Engineer: A tryptophan on a strand near the C-terminus marks this site on a tellurium resistance protein from Sporomusaceae.

The target sequence is: MSFFDKIDMTKKTKIPAAINLTKSGDSHAIDLTKKTGELRVNLQWDSTIEKKGMFSFLSKSTLDLDLGCMYRLKDGSQGVIQALGELFGSLSSSPYIALDKDDRTGLSADGENLRFTKMEALDFVIVFAYIYEGAPNWESAKGVVTVKQQNGADIIIRLDNPDKGKIMCGLIKIENKNQQLVVTKLERYFGGHKELDKAYGFGFNWTAGKK

The starting minibinder, 73 residues long, is: DRERRIRELEAKLAAAEEEEERLERMAAEAGDDDADGDDARDRNGRRRLYIPVGANTKYIAKLRQQLAEARAQ

In silico complex, binder last:
Amino acid sequence: MSFFDKIDMTKKTKIPAAINLTKSGDSHAIDLTKKTGELRVNLQWDSTIEKKGMFSFLSKSTLDLDLGCMYRLKDGSQGVIQALGELFGSLSSSPYIALDKDDRTGLSADGENLRFTKMEALDFVIVFAYIYEGAPNWESAKGVVTVKQQNGADIIIRLDNPDKGKIMCGLIKIENKNQQLVVTKLERYFGGHKELDKAYGFGFNWTAGKK
Amino acid sequence: DRERRIRELEAKLAAAEEEEERLERMAAEAGDDDADGDDARDRNGRRRLYIPVGANTKYIAKLRQQLAEARAQ
């Protein structure tokens, strides 16, 4: 029997059926008693929202969403992962959460990515997106959050209920309960970091830098 | 064993203290903060940098207590 007999050339790529969290509060549980691997939270938005006719070079809108999270681990430690303040985290040591650094190779078409290599260490996480510059334009962004499991279906969250005038969106909540990692659609809009923190009870002291 | 527990606690404490020091230095380099609210902006209209300070004060205190207890056994 040749090697080619062992290759199923007619086999479709098996893509697990996606799990859509349609309404705020909808959730899906990941069973932590199984081998779970890495969890990746991807945020993509319409990079063509400024649909560039002949004016694209004059009116380059730079609606850039910054992905991040506020976290608490089972050991009681807490923190924030975000590009602001260079809080990129670490995958090989605590908190085992990291934001992909800028794609210096120009492949930012894959959006923003937040990776979790030790799901069992998580206690509570709020994943957020933040508009650093410009007017809050969530409706045009048509953001999609995809929670990619190494050994499971994608969990899809569409941002389809935007709130005018808010620069911060709490995207999803991740809770470690009863040997399950429960992912909940939030899509809740806030004025910024302090309001998000207050709503979810982390209790950080925030410094607004100047100069 | 007990010695391994002590070394683990010492390592966690040192790491948490180093990170807190780093964040405090970043906050100090930003200078005085006279802006209120989440939507503060600099003179160029860019939103101010927000970073957490003291995020692990309670965690550090817990580690210090656990370390003291482990050493007293």

How do they meet?

Analyst: All structures and binding effects here are computed, with nothing measured in an assay. The binder's short strand pairs with the target strand carrying that tryptophan, Trp206, while two binder helices and a long loop touch the surrounding surface. Each mutant is compared with the parent sequence, the best design up to that point.

Engineer: What does Met26Leu do in the binder's first helix?

Analyst: Predicted affinity is essentially unchanged, so methionine stays. Both hydrophobic side chains rest against target Gly85, which seems to accept either shape.

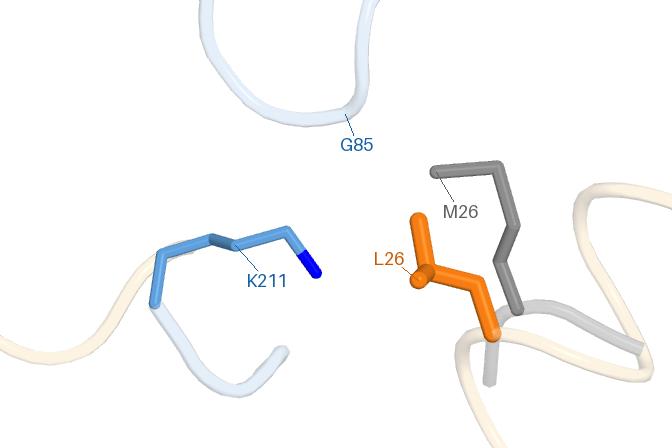
Met26Leu is shown with the old side chain in gray, the new one in orange, and target Gly85 and Lys211 in blue. In every panel, a dashed line is a polar contact in that particular model; only those that persist from model to model count as bonds in the text.

Engineer: And Asn56Val, in the second helix?

Analyst: It ranks far worse. Asparagine touches target Ser77 and hydrogen-bonds to the backbone of Gln78, whereas the mutant cannot be placed reliably. Valine's side chain cannot form that bond, a likely reason for the loss.

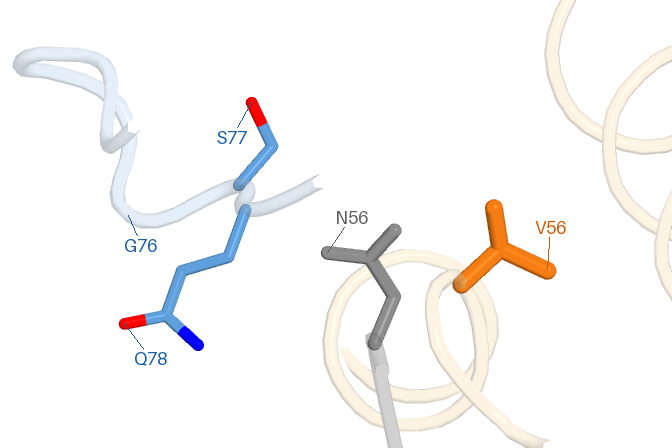
Asn56Val is shown beside target Gly76, Ser77 and Gln78.

Engineer: What about Leu49Phe+Ile51Asn, in the loop and adjoining strand?

Analyst: The ranking hardly moves, and neither is kept. Phenylalanine retains leucine's contact with target Leu84 and reaches further, including to Tyr132, while asparagine adds a hydrogen bond to Gln82. Binder Asp38, however, loses its bonds to target Lys194 and Glu195, perhaps offsetting those gains.

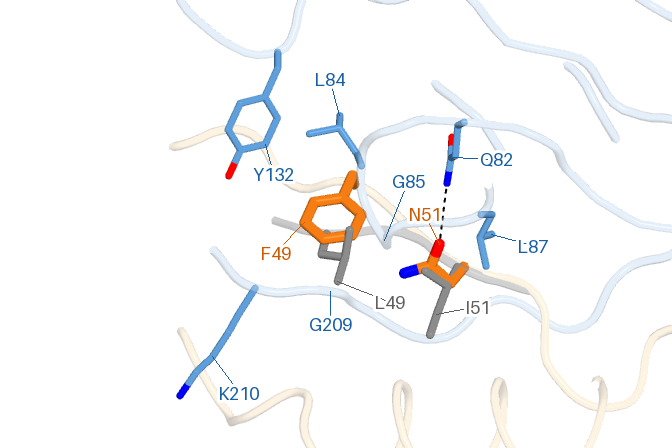
Leu49Phe+Ile51Asn appears with target residues including Gln82, Leu84 and Tyr132.

Engineer: How does the loop pair Asp36Thr+Leu49Val fare?

Analyst: Predicted affinity rises, and this becomes the parent sequence. Binder Asp36 has no lasting contact, but threonine bonds through its backbone to target Lys194. Valine keeps the contacts with target Leu84 and Gly209 and adds Tyr132 and Lys211. The loop may settle better with these beta-branched residues, though neither can be credited alone.

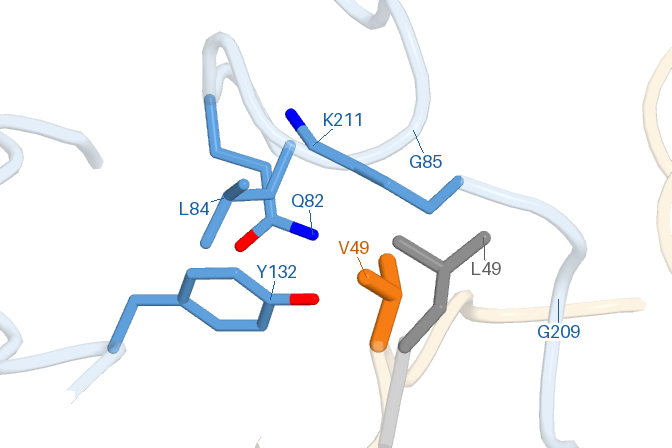
Leu49Val is shown near target Leu84, Tyr132, Gly209 and Lys211.

Engineer: What happens with Pro52Ala+Tyr59Thr, in the strand and second helix?

Analyst: The calculation strongly disfavors it and finds no dependable bound arrangement. Proline nestles against target Val80, Phe204 and Trp206, while tyrosine lies along Asp75, Gly76 and Ser77 and hydrogen-bonds to Asp75. Smaller side chains probably cover these patches poorly, but their separate effects are unknown.

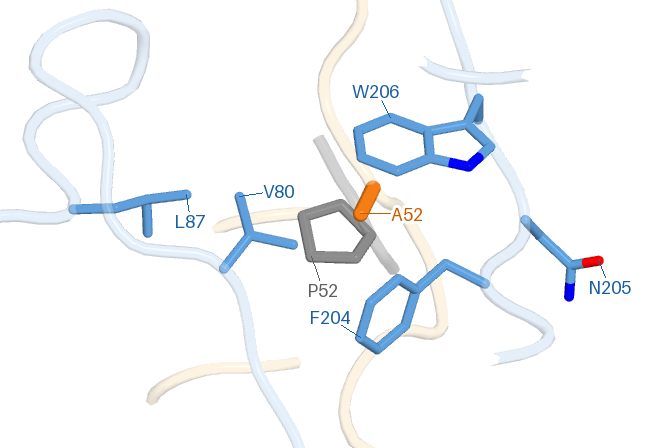
Pro52Ala is shown among target Val80, Leu87, Phe204 and Trp206.

Engineer: And Val53His, just past the strand?

Analyst: It is predicted to weaken binding. Histidine keeps the backbone pairing with target Asn205 and replaces valine's packing against Thr207 with a hydrogen bond. Meanwhile binder Ala55 loses its bond to target Gln78, suggesting that the larger ring shifts the second helix.

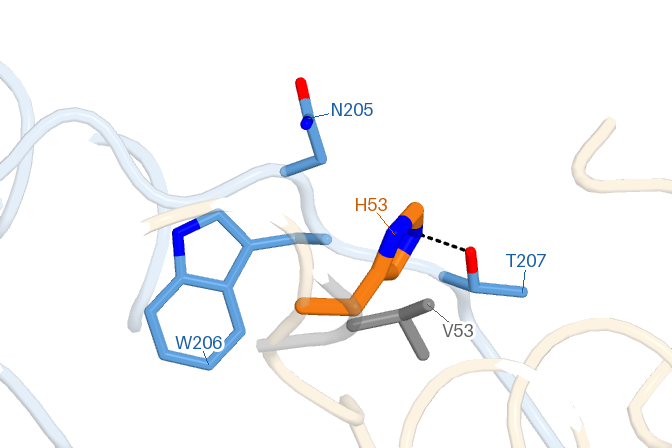
Val53His appears alongside target Asn205, Trp206 and Thr207.

Engineer: What comes of Met26Thr+Ile51Asn?

Analyst: Predicted affinity falls sharply. In the parent sequence, methionine meets target Gly85 and Lys210, and isoleucine pairs with Thr207 and touches Gly209; the mutant has no trustworthy placement. Earlier tolerance of binder Asn51 casts suspicion on threonine, a poor helix former, but that was a different background.

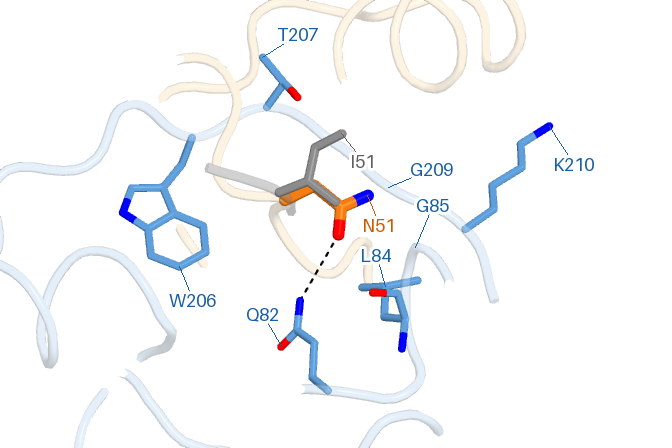
Ile51Asn is shown near target Gln82, Thr207 and Gly209.

Engineer: How about Arg46Met+Val49His in the loop?

Analyst: That ranks worse. Arginine forms a salt bridge with target Glu133, while neutral methionine finds no stable partner. Histidine keeps valine's contact with target Leu84 and bonds to the Tyr132 backbone, but leaves Lys211. Either the lost charge pair or a polar ring beside leucine could be responsible.

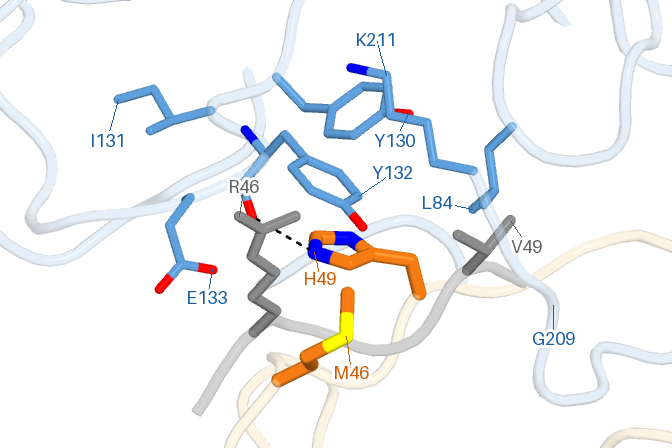
Arg46Met+Val49His appears with target Leu84, Tyr130, Tyr132 and Glu133.

Engineer: And Met26Leu+Arg48Lys?

Analyst: It ranks level with the parent sequence, which stays. Leucine keeps the backbone bond to target Lys210 but gives up Gly85. At binder loop position 48, either basic residue only grazes target Tyr130 and Ala208, so little seems to be at stake.

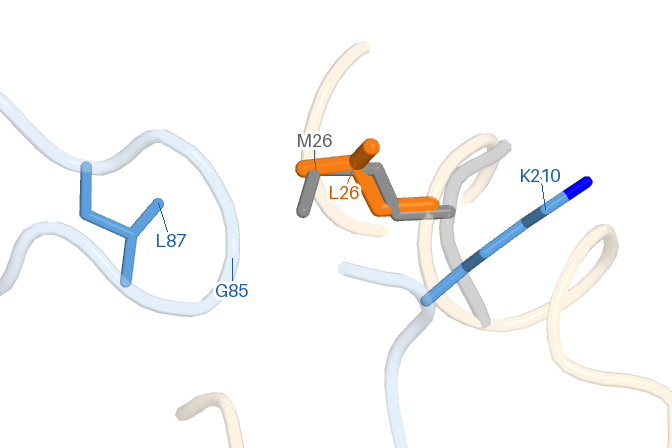
Met26Leu is shown beside target Gly85, Leu87 and Lys210.

Engineer: What does Tyr59Arg do?

Analyst: Predicted affinity is much lower. Arginine leaves the target stretch from Asp75 to Ser77 and merely brushes Tyr71 and Ser94. Binder Ala55 and Asn56 also lose their bonds to target Gln78, so the flat ring probably helps seat this whole helix.

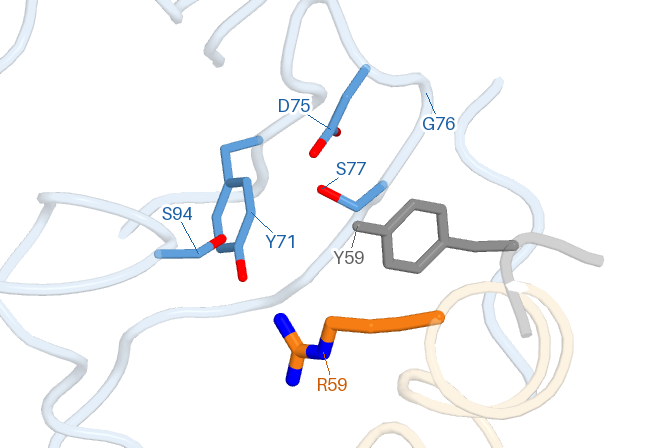
Tyr59Arg appears with target Tyr71, Asp75, Gly76, Ser77 and Ser94.

Engineer: And Tyr50Trp, on the strand?

Analyst: This substitution is predicted to strengthen binding and joins the parent sequence. Tryptophan preserves the backbone bond to target Gln82 and the packing against Lys194, Trp206, Thr207 and Ala208, and also reaches His193. Its broader ring plausibly fills the space between the target's helix and strand more completely.

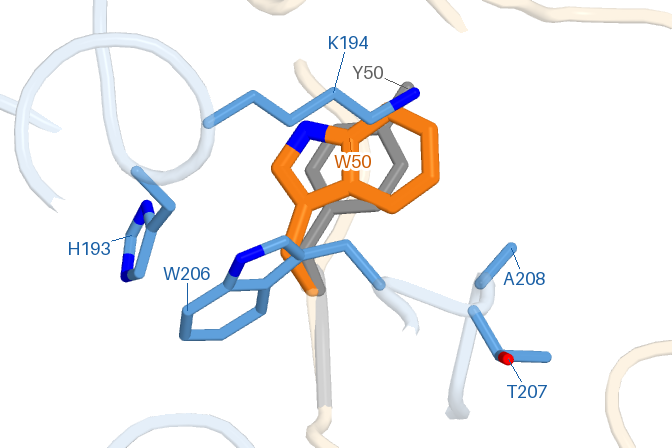
Tyr50Trp is shown among target His193, Lys194, Trp206, Thr207 and Ala208.

Engineer: What about Arg22His in the first helix?

Analyst: The calculation has no clear preference, so arginine remains. It bonds to the backbone of target Glu86, and histidine bonds there and at Gly85. Either hydrogen-bonding side chain apparently serves.

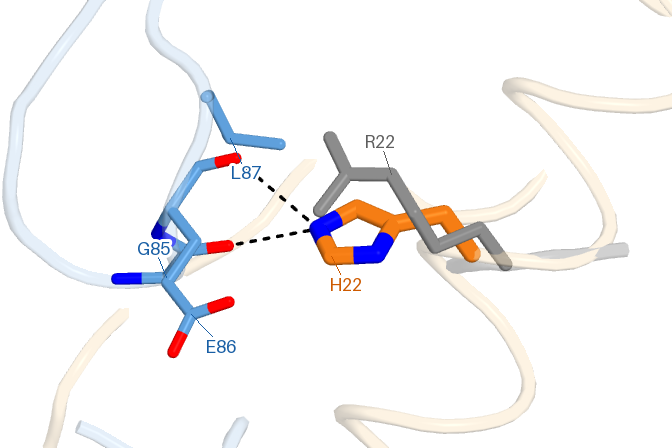
Arg22His appears beside target Gly85, Glu86 and Leu87.

Engineer: How does Thr36Asp+Val49Pro compare?

Analyst: Predicted affinity falls. Restoring aspartate removes that position's bond to target Lys194. Proline holds on to target Leu84 and Gly209 but loses valine's contacts with Tyr132, Lys210 and Lys211. Both substitutions may loosen the loop's fit, in unknown proportions.

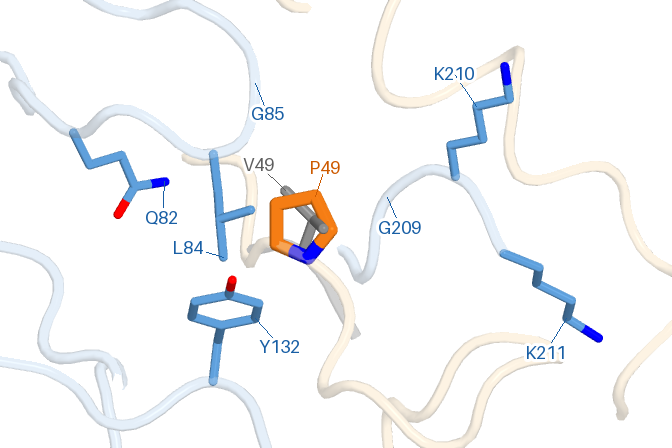
Val49Pro is shown near target Leu84, Tyr132, Lys210 and Lys211.

Engineer: And Arg47Ala+Val49Ile, also in the loop?

Analyst: Predicted affinity holds about steady, and the parent sequence stands. Alanine loses arginine's side-chain bonds to the target backbone at Ile131, Tyr132 and Gly134, though its own backbone still bonds to Tyr132. Isoleucine, like valine, touches target Leu84 and Lys211. Binder Arg41 now bonds to target Ile131, and binder Ala40 meets target Ile167, which may compensate.

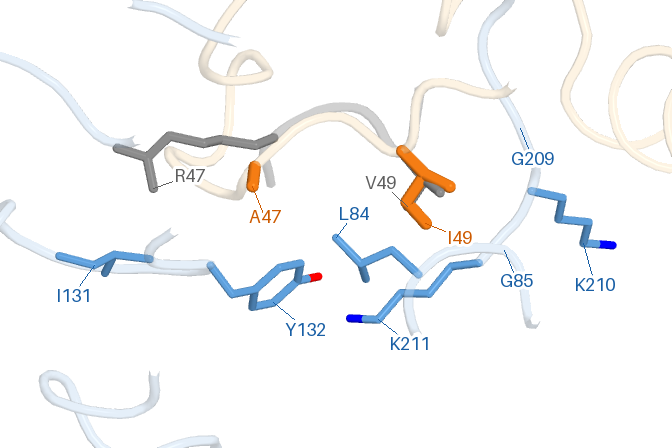
Arg47Ala+Val49Ile appears with target Leu84, Ile131, Tyr132 and Lys211.

Engineer: What does the loop substitution Asp38Ala do?

Analyst: It is disfavored by the calculation. Aspartate hydrogen-bonds to the target backbone from Gly192 through Glu195, where a helix begins, while alanine makes no lasting contact. A carboxylate suits the exposed amide groups at a helix start, apparently despite the nearby negative charge of Glu195.

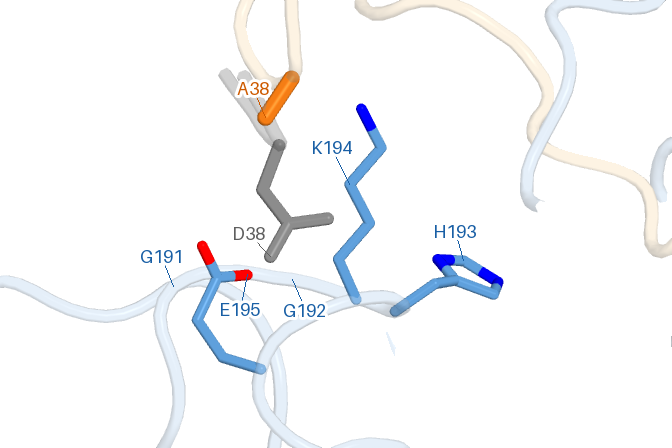
Asp38Ala is shown beside target Gly191 through Glu195.

Engineer: And Asp38Asn+Asn56Ser?

Analyst: This mutant ranks far worse. Binder Asn38 touches target Gly191 and bonds to Glu195, but loses aspartate's backbone network. Binder Ser56 loses the contacts with target Ser77 and Gln78, perhaps because it is too short. Both positions are sensitive in single mutants, so both may contribute.

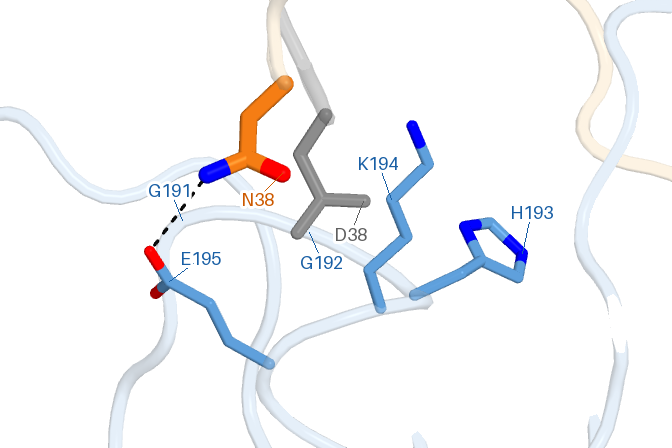
Asp38Asn appears with target Gly191, Gly192, His193, Lys194 and Glu195.

Engineer: Which design is best overall?

Analyst: The one carrying Asp36Thr+Leu49Val+Tyr50Trp. It ranks far better than the start, and its interface is predicted with confidence.

Its sequence is: DRERRIRELEAKLAAAEEEEERLERMAAEAGDDDATGDDARDRNGRRRVWIPVGANTKYIAKLRQQLAEARAQ

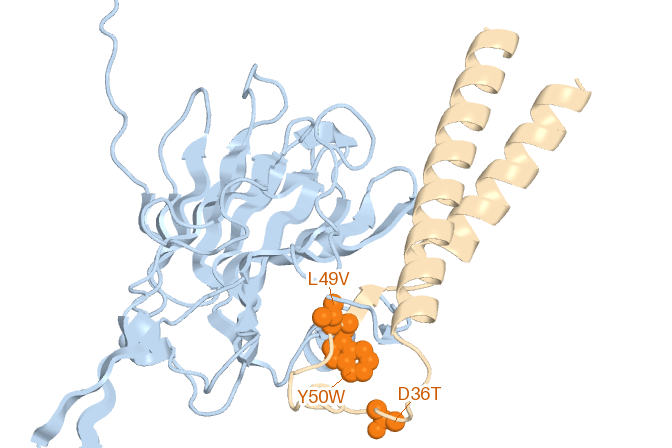
The final complex shows the target in pale blue, the binder in pale orange, and the side chains changed by Asp36Thr+Leu49Val+Tyr50Trp as orange spheres.

Engineer: So what does this target want from a binder?

Analyst: The predictions favor backbone pairing along target Asn205 to Gly209, with a large aromatic at binder position 50 against target Trp206. Binder Pro52 covers the neighboring hydrophobic patch, although it is never varied alone. Position 49 accepts several hydrophobic side chains, with valine favored alongside Thr36.

On either side, the predictions favor groups that fit exposed target backbone: binder Asp38 capping a helix, Asn56 offering an amide, and Tyr59 lying flat against target Asp75 to Ser77. Binder positions 22, 47 and 48 look more forgiving, and 26 accepts leucine.

They argue against removing the carboxylate at 38, valine at 56, histidine at 53 and arginine at 59. Histidine or proline at 49, threonine at 26, methionine at 46 and serine at 56 are also suspect, though that evidence comes only from paired substitutions.